# Shaping a minibinder for a glycolipid-binding domain-containing protein

The target is a glycolipid-binding domain-containing protein from Actinomycetes, possibly just one domain of it.

Target sequence: MRIRWRGAETGSTETLELSVAAGGVDATSVVESPGRVIRYAARLTERWEFVDLTVEDDLDGTLRLARSSAGDWRVNDVPRPDLSAAIDIDLSFSPFTNTLPIRRLALEPGESRDIVTAYVTDALEVLPDPQRYTHLSSERYLYESRDSDFRREILVDASGLVLDYPGLFVRVAK

Starting binder sequence: NRVGPDEEIEERFFAVLERAEKFKDVPNKRARNAIAGQARVVRRAYRKLRDEPSEEAFDLLSELIEIFADILERQERR

Backbone model:
């Protein structure tokens, strides 16, 4: 399954190849912008729970990020106990990872949940990031940062994949 | 032949980086990330033009400066 997004800020284009099967979810993607190419591969469980990620960036090098079944995080094979509250990753360069909490939390309309993600910056740094998700209506979710005033209503398709992240990403035709 | 940085593009380069300093500490992590990320890309393109001059490197740097200016303009309107 192929999905494409355009990033409004840098003029990036993402092409994601998504494989959803009984054994899990595999995402491989290329994010191209002027002067930069980022490639990533993410593996998730069949319930869309994060397992591991590799990122290859022609600007900032390589990142390997993993969470064990016991909930232990490693970044480039170094243990990161500061990430212990996180279950999902959040990639600064892609809206793909917004689907992870949307599917995992399975919020009822009107329900909210505070979470922590393992946030991956454009410099491939990994930081715990407090966030809040609210299910507004069938395909609309409110994302809120818990450490700033940033908030956006995200539109998703029936699978929880982003259609519109206002000001940041838009899904485009194949 | 090769096109290196001229006075005009250097002025544009330093101006956009100086302008970006005003936003390095904004509370919104996504805005900080976008500004810091684009600054790194612009600096790399400038070094490439300086060290390996070409029309392609010049055009890329010019495009990246305009993208950065657009990012900063959107932040200024907030």
């Amino acid at each position: 399954m192929r999905i494409r997004w355009r990033g409004a800020e840098t003029g990036s284009t993402e092409t994601l190849e998504l494989s959803v099967a009984a054994g899990g979810v595999d995402a491989t993607s290329v994010v191209e912008s002027p002067g930069r190419v980022i490639r990533y591969a993410a593996r998730l469980t069949e319930r869309w729970e994060f397992v591991d990620l590799t990122v290859e960036d022609d600007l900032d090098g390589t990142l390997r990020l993993a969470r064990s079944s016991a909930g232990d995080w490693r970044v480039n094979d170094v243990p990161r106990p500061d990430l212990s509250a996180a279950i999902d990753i959040d990639l600064s360069f892609s809206p793909f990872t917004n689907t992870l909490p949307i599917r995992r939390l399975a919020l009822e309309p009107g329900e909210s949940r505070d979470i922590v993600t393992a946030y991956v910056t454009d410099a491939l740094e990994v930081l715990p990031d407090p966030q809040r998700y609210t299910h507004l209506s069938s395909e609309r979710y409110l994302y809120e940062s818990r450490d700033s005033d940033f908030r956006r209503e995200i539109l998703v398709d029936a699978s929880g994949l982003v259609l519109d992240y206002p000001g940041l990403f838009v899904r485009v035709a194949k | 032949n090769r096109v290196g940085p001229d006075e005009e593009i250097e002025e544009r380069f330093f101006a956009v980086l100086e302008r970006a300093e005003k936003f390095k500490d904004v509370p919104n992590k996504r805005a900080r990330n976008a500004i810091a990320g684009q600054a790194r890309v612009v600096r790399r393109a400038y070094r490439k033009l300086r060290d390996e001059p070409s029309e392609e490197a010049f055009d890329l740097l010019s495009e990246l400066i305009e993208i950065f200016a657009d990012i900063l303009e959107r932040q200024e309107r907030r």

All the structures and binding effects described here are computed, not measured.

## Around the target's E9 and P34 loops

If you tried R to M at position 44 and L to W at position 60 in the binder, what would you anticipate? A large decline in predicted binding. In the starting design, R44 on helix 2 forms a salt bridge with the target's D58, hydrogen bonds to the backbone of G35 and D58, and rests against L59. The binder's L60, on helix 3, lies against the target's P34 and G35. Methionine cannot make arginine's polar contacts and tryptophan may be too bulky, but the variant has no reliable bound structure, so neither can be singled out. The starting design remains the current lead.

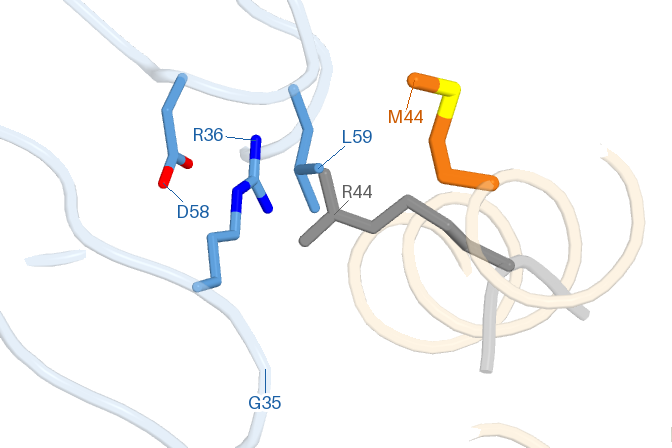
R to M at position 44 is shown near the target's G35, D58 and L59, with the old side chain gray, the new one orange and target residues blue. Here and below, any dashes link polar atoms that lie close in one sampled model; only those that persist from model to model count as bonds in the text.

After R to M at position 74, how well is the binder expected to bind? Less well than before, according to the prediction. R74, on helix 3, donates a hydrogen bond to the backbone of the target's E9, whereas methionine only leans against that residue. The binder's R44 also loses its bond to the target's G35 backbone. The cost may come from a wider shift in fit rather than the bond at 74 alone, and the mutation is dropped.

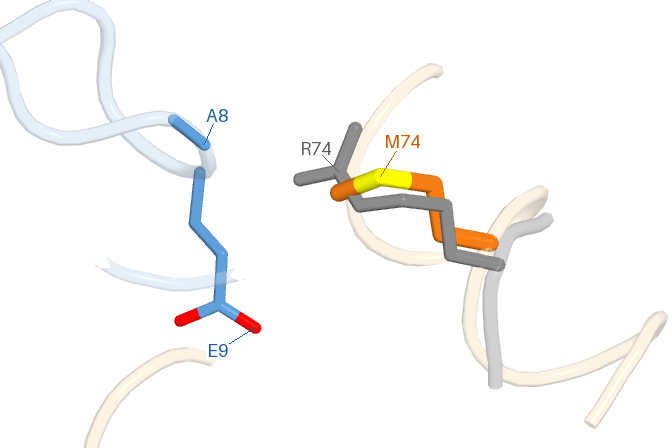
R to M at position 74 is shown beside the target's A8 and E9.

Does L to D at position 64 improve binding? No, the prediction is weaker binding, so leucine stays. Both side chains reach from helix 3 to the target's P34, but aspartate puts a charge against a nonpolar ring, which is probably unfavorable. The binder's V41 and R44 also lose touch with the target's G35.

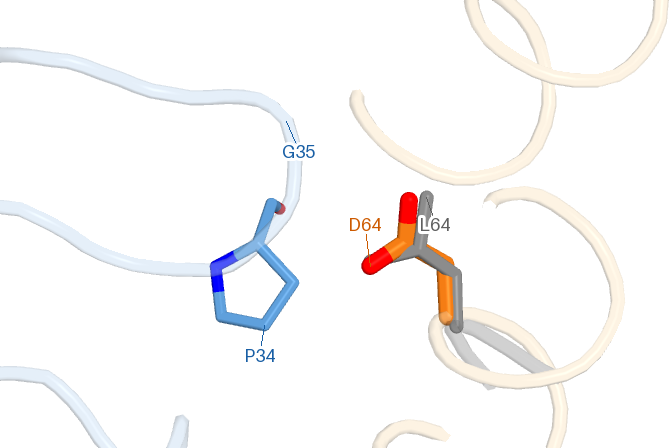
L to D at position 64 is shown with the target's P34 and G35.

What would you expect from I to H at position 67 together with I to R at position 71? A decline in predicted binding. On helix 3, I67 nestles against the target's T10 and P34, and I71 against E9. Histidine swaps its packing for a hydrogen bond to the T10 backbone, while arginine adds a salt bridge with E9. The binder's Q38 and R78 also pick up polar contacts with E9, but its L60 and E63 come away from the target's P34. The new bonds apparently fail to repay the lost packing, and neither mutation is kept.

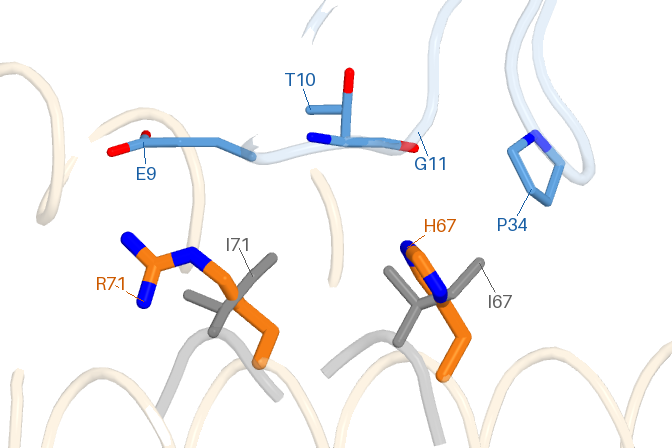
I to H at position 67 and I to R at position 71 are shown near the target's E9, T10 and P34.

## The acidic patch at the target's D60

How does the binder fare after R to F at position 40? It is predicted to bind less well. R40, on helix 2, sits near the target's like-charged R36, but it also forms a salt bridge with D60 and lies against A123. Phenylalanine finds no lasting contact, and the binder's I67 and I71 slip off the target's T10 and E9. The salt bridge seems worth the nearby repulsion, and arginine stays.

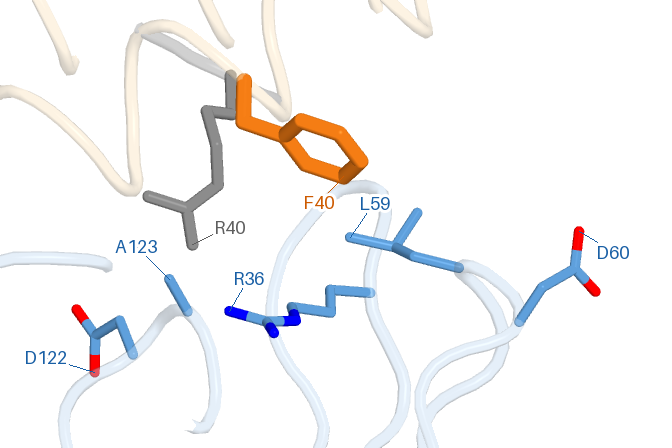
R to F at position 40 is shown among the target's R36, D60, D122 and A123.

## The rim near the target's D147 and D149

Does R to M at position 78 strengthen binding? No, predicted binding stays about the same. The binder's terminal R78 pairs with the target's D149, while methionine merely grazes R152. A salt bridge on a mobile, water-exposed tail plausibly contributes little. The current lead is unchanged.

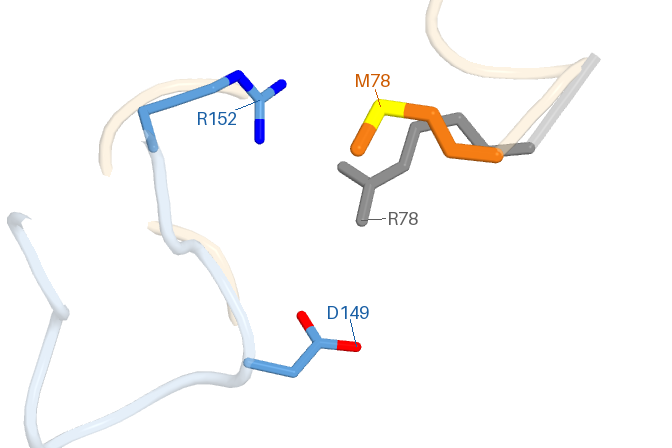
R to M at position 78 is shown with the target's D149 and R152.

What should happen with P to L at position 27? Essentially no change is predicted. This binder loop residue only brushes the target's D147 and S148, and leucine likewise skims D147. These polar neighbors seem to offer it little to pack against, and it is not adopted.

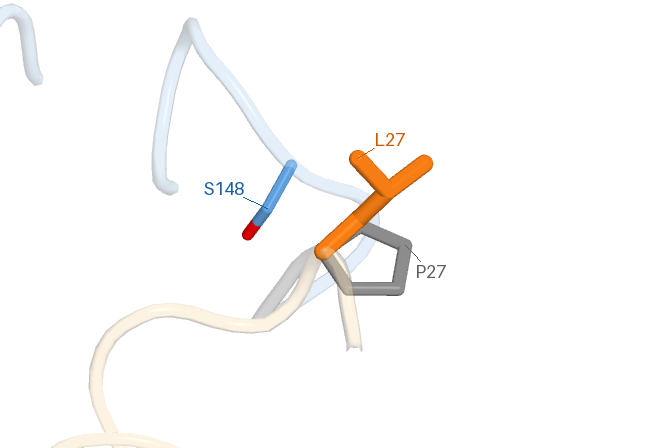
P to L at position 27 is shown near the target's S148.

## Packing against the target's E9 and P34

With A to M at position 34 and R to A at position 74, how well does the binder bind? It is predicted to do about as well as before. At 34, on helix 2, methionine is as loosely engaged with the target's E9 and D122 as alanine was. A74 gives up the hydrogen bond to the E9 backbone. Elsewhere, the binder's R44 settles against the target's D58, and I67 leaves T10. The mutations could offset each other, but the bond from R74 does not look indispensable. Neither is carried forward.

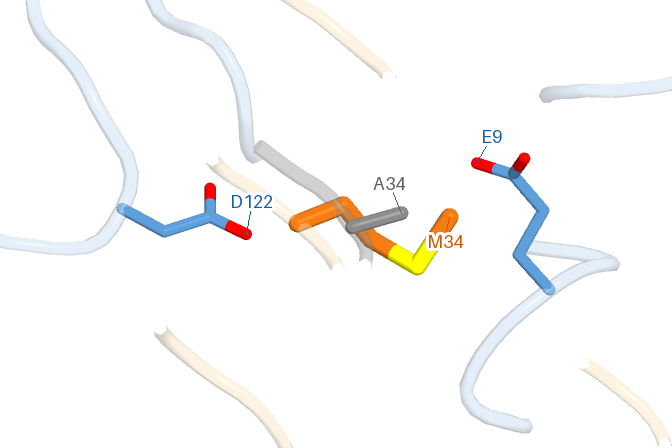
A to M at position 34 is shown with the target's E9 and D122.

Does L to Y at position 64 help? No, the variant is expected to bind worse and is set aside. Tyrosine reaches the target's G35 as well as P34, and the binder's N33 gains a hydrogen bond to the target's Y119. However, the binder's L60 loses P34 and G35, and E63 loses P34. The ring probably crowds out its neighbors. Taken with the aspartate result, this suggests that position 64 suits a medium-sized nonpolar side chain.

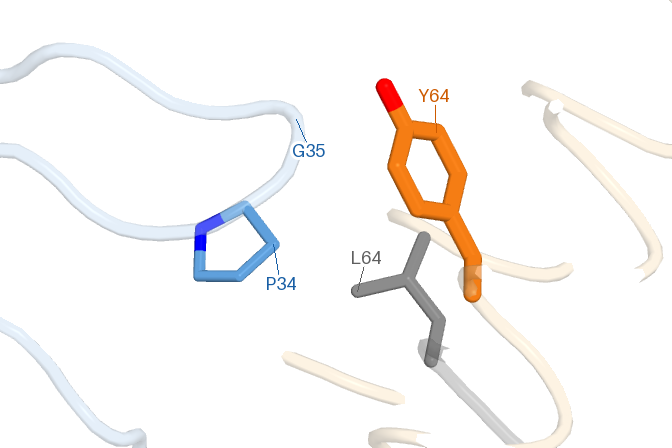
L to Y at position 64 is shown against the target's P34 and G35.

What would you anticipate from A to L at position 34? An improvement in predicted binding. Alanine scarcely reaches the target's E9 and D122, whereas leucine packs against E9. Glutamate has a nonpolar stem behind its charged tip, and leucine's branched shape may fit there in a way that the more flexible methionine does not. This variant becomes the current lead.

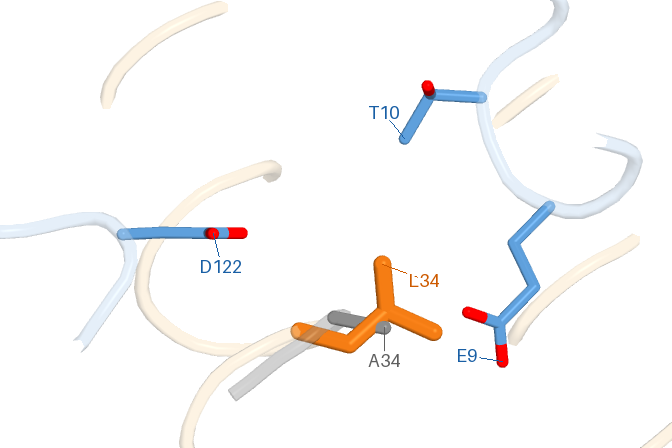
A to L at position 34 is shown beside the target's E9, T10 and D122.

## Around the target's D122 loop

After R to Q at position 40, how strong is binding? It is computed to be weaker than before. In the current lead, R40 hydrogen bonds to the backbone of the target's D122, in addition to pairing with D60 and resting on A123. Glutamine removes the charge near the target's R36 but makes only glancing contact with L59, D60 and A123. Like phenylalanine, it lacks the reach and positive charge that this site appears to favor, so arginine stays.

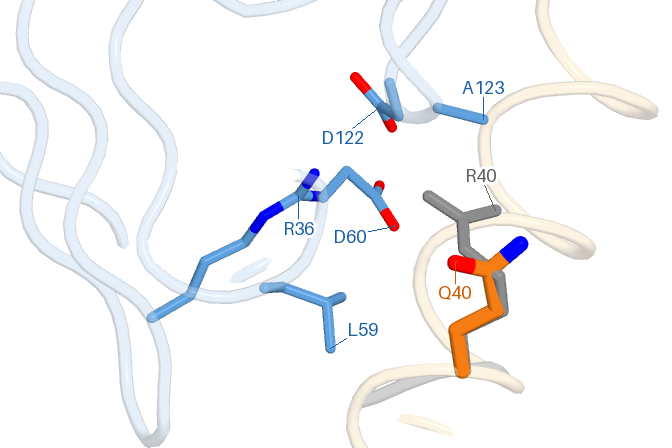
R to Q at position 40 is shown among the target's R36, L59, D60, D122 and A123.

Do N to S at position 33 and K to E at position 48 improve binding? Yes, predicted binding goes up. Both sit on helix 2. In the current lead, N33 just rests against the target's T121, while the smaller serine hydrogen bonds to the D122 backbone. Position 48 has no stable target contact as either lysine or glutamate. The new bond is a plausible explanation, but the charge reversal could act indirectly, so credit belongs to the pair. Both mutations enter the current lead.

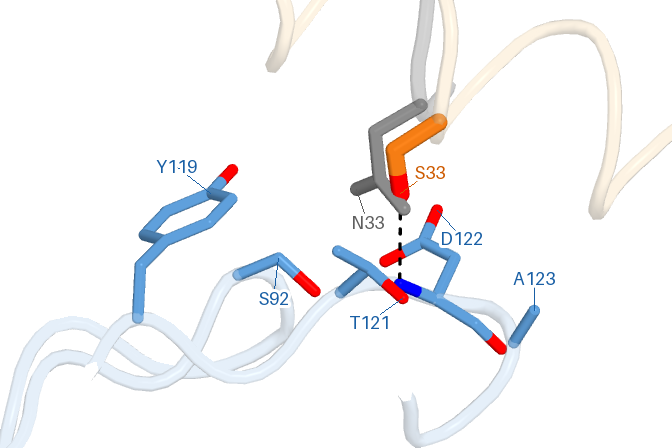
N to S at position 33 is shown near the target's Y119, T121 and D122.

## Along the binder's helix 3

What would you expect from E to D at position 73? Essentially no change in predicted binding. Neither side chain holds a contact with the target, and shortening this one preserves its charge. The current lead keeps glutamate.

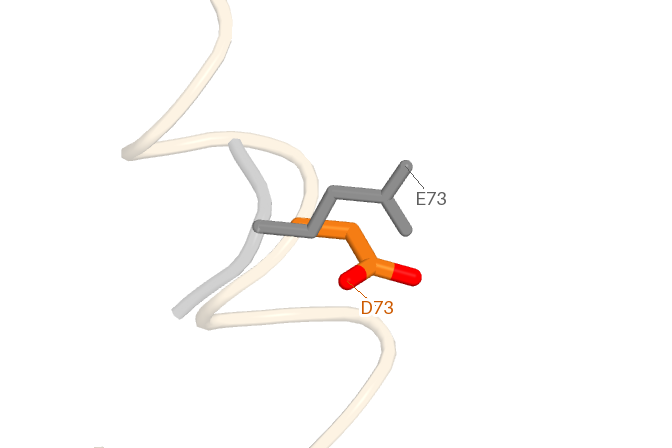
E to D at position 73 is shown with no target residue close enough to draw.

## The target's F150 and Y119 surface

How well does the binder bind after R to Y at position 30 and Q to N at position 38? It is predicted to do far less well. In the current lead, R30 on helix 2 lies along the target's F150 and L168 and forms a salt bridge with E9. Tyrosine retains only F150. Farther along the helix, Q38 lightly touches the target's T10, and the shorter asparagine has no lasting contact. The binder's L34 also loses its packing on E9. Letting go of E9 is a likely cause, though the two mutations cannot be separated. Both are dropped.

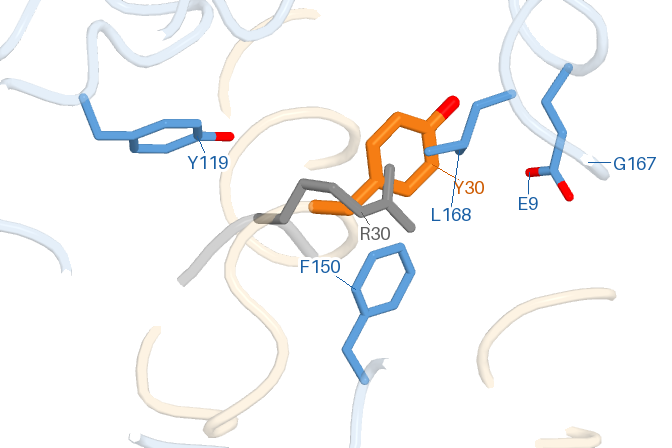
R to Y at position 30 is shown with the target's E9, F150 and L168.

Does K to P at position 29 make binding stronger? No, it is predicted to weaken. K29, near the start of helix 2, lays its chain against the target's Y119 and D129 and forms salt bridges with D129 and D147. Proline has neither the length nor the charge for this and keeps none of these contacts, which probably explains the loss. Lysine stays.

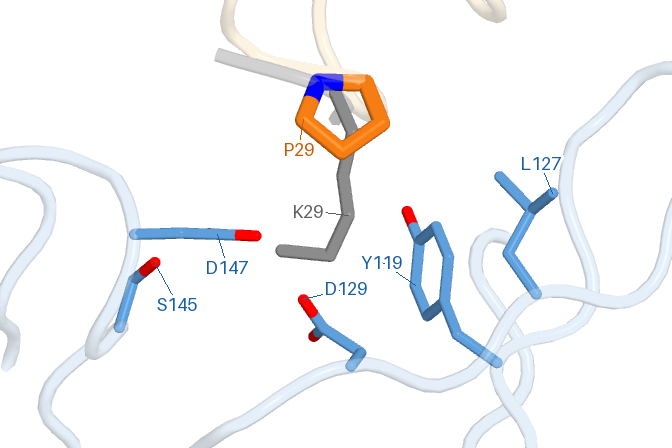
K to P at position 29 is shown near the target's Y119, D129 and D147.

## Helix 2 and the target's D58 loop

What would you anticipate from L to Y at position 34 with R to L at position 44? A steep fall in predicted binding. The current lead's L34 packs against the target's E9, while R44 engages G35, D58 and L59. Tyrosine may be too large, and leucine can form no salt bridge or side-chain hydrogen bond. With no trustworthy bound structure for this variant, the cause stays open, and the pair is discarded.

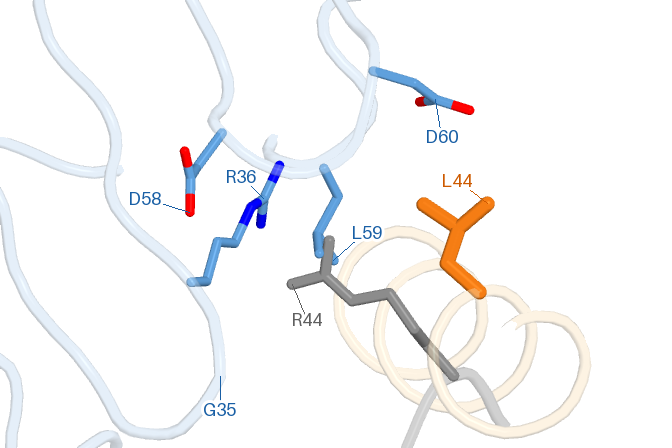
R to L at position 44 is shown with the target's G35, D58 and L59.

After P to A at position 27 and R to P at position 44, how well does the binder bind? It is expected to do about as well as before. A27 loses the loop's faint contact with the target's D147. P44 only grazes L59, giving up arginine's bonds to G35 and D58, and proline usually strains a helix too. Meanwhile, the binder's R40 trades the target's D60 and D122 for a salt bridge with D57, which may compensate. The contacts do not fully explain this tolerance, but it cautions against blaming the earlier large declines on losing R44 alone. Neither mutation is kept.

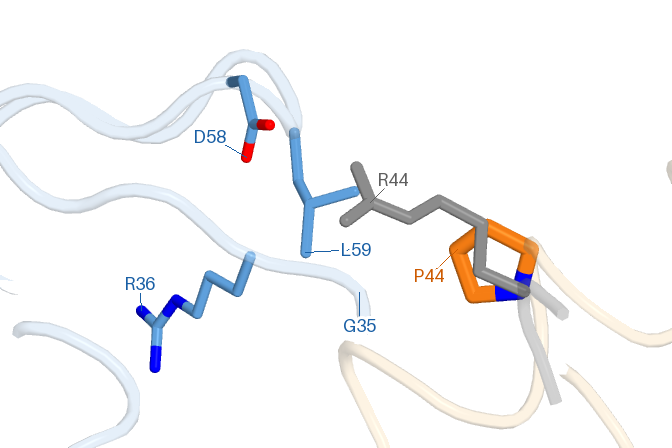
R to P at position 44 is shown with the target's G35, D58 and L59.

## What this target wants from a binder

The best design overall carries A to L at position 34, N to S at position 33 and K to E at position 48. It has a confidently modelled interface and is predicted to bind better than the starting design.

Final binder sequence: NRVGPDEEIEERFFAVLERAEKFKDVPNKRARSLIAGQARVVRRAYRELRDEPSEEAFDLLSELIEIFADILERQERR

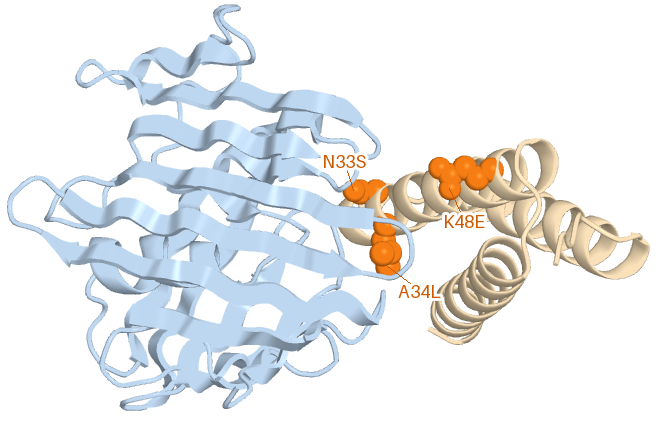
The final complex is shown with the target pale blue, the binder pale orange and the side chains that differ from the start as orange spheres.

On the binder's helix 2, the predictions favor long, positive side chains facing the target's acidic residues: K29 for D129 and D147, R40 for D60 and, on the evidence of a paired mutation, R30 for E9. They also favor leucine at 34 to pack against the target's E9, and a small hydrogen-bonding serine at 33, tested only alongside E48. R44 pairs with the target's D58, although one variant manages without it.

On helix 3, they favor medium-sized nonpolar side chains at 60, 64, 67 and 71 against the target's P34 and E9 loops, with the clearest evidence at 64. Binder positions 27, 73 and 78 appear tolerant of the changes tried.

The predictions argue against a negative charge or a bulky ring at 64, against removing the positive side chains at 29 or 40, against methionine at 74, and against buying new polar contacts at the expense of packing around the target's P34.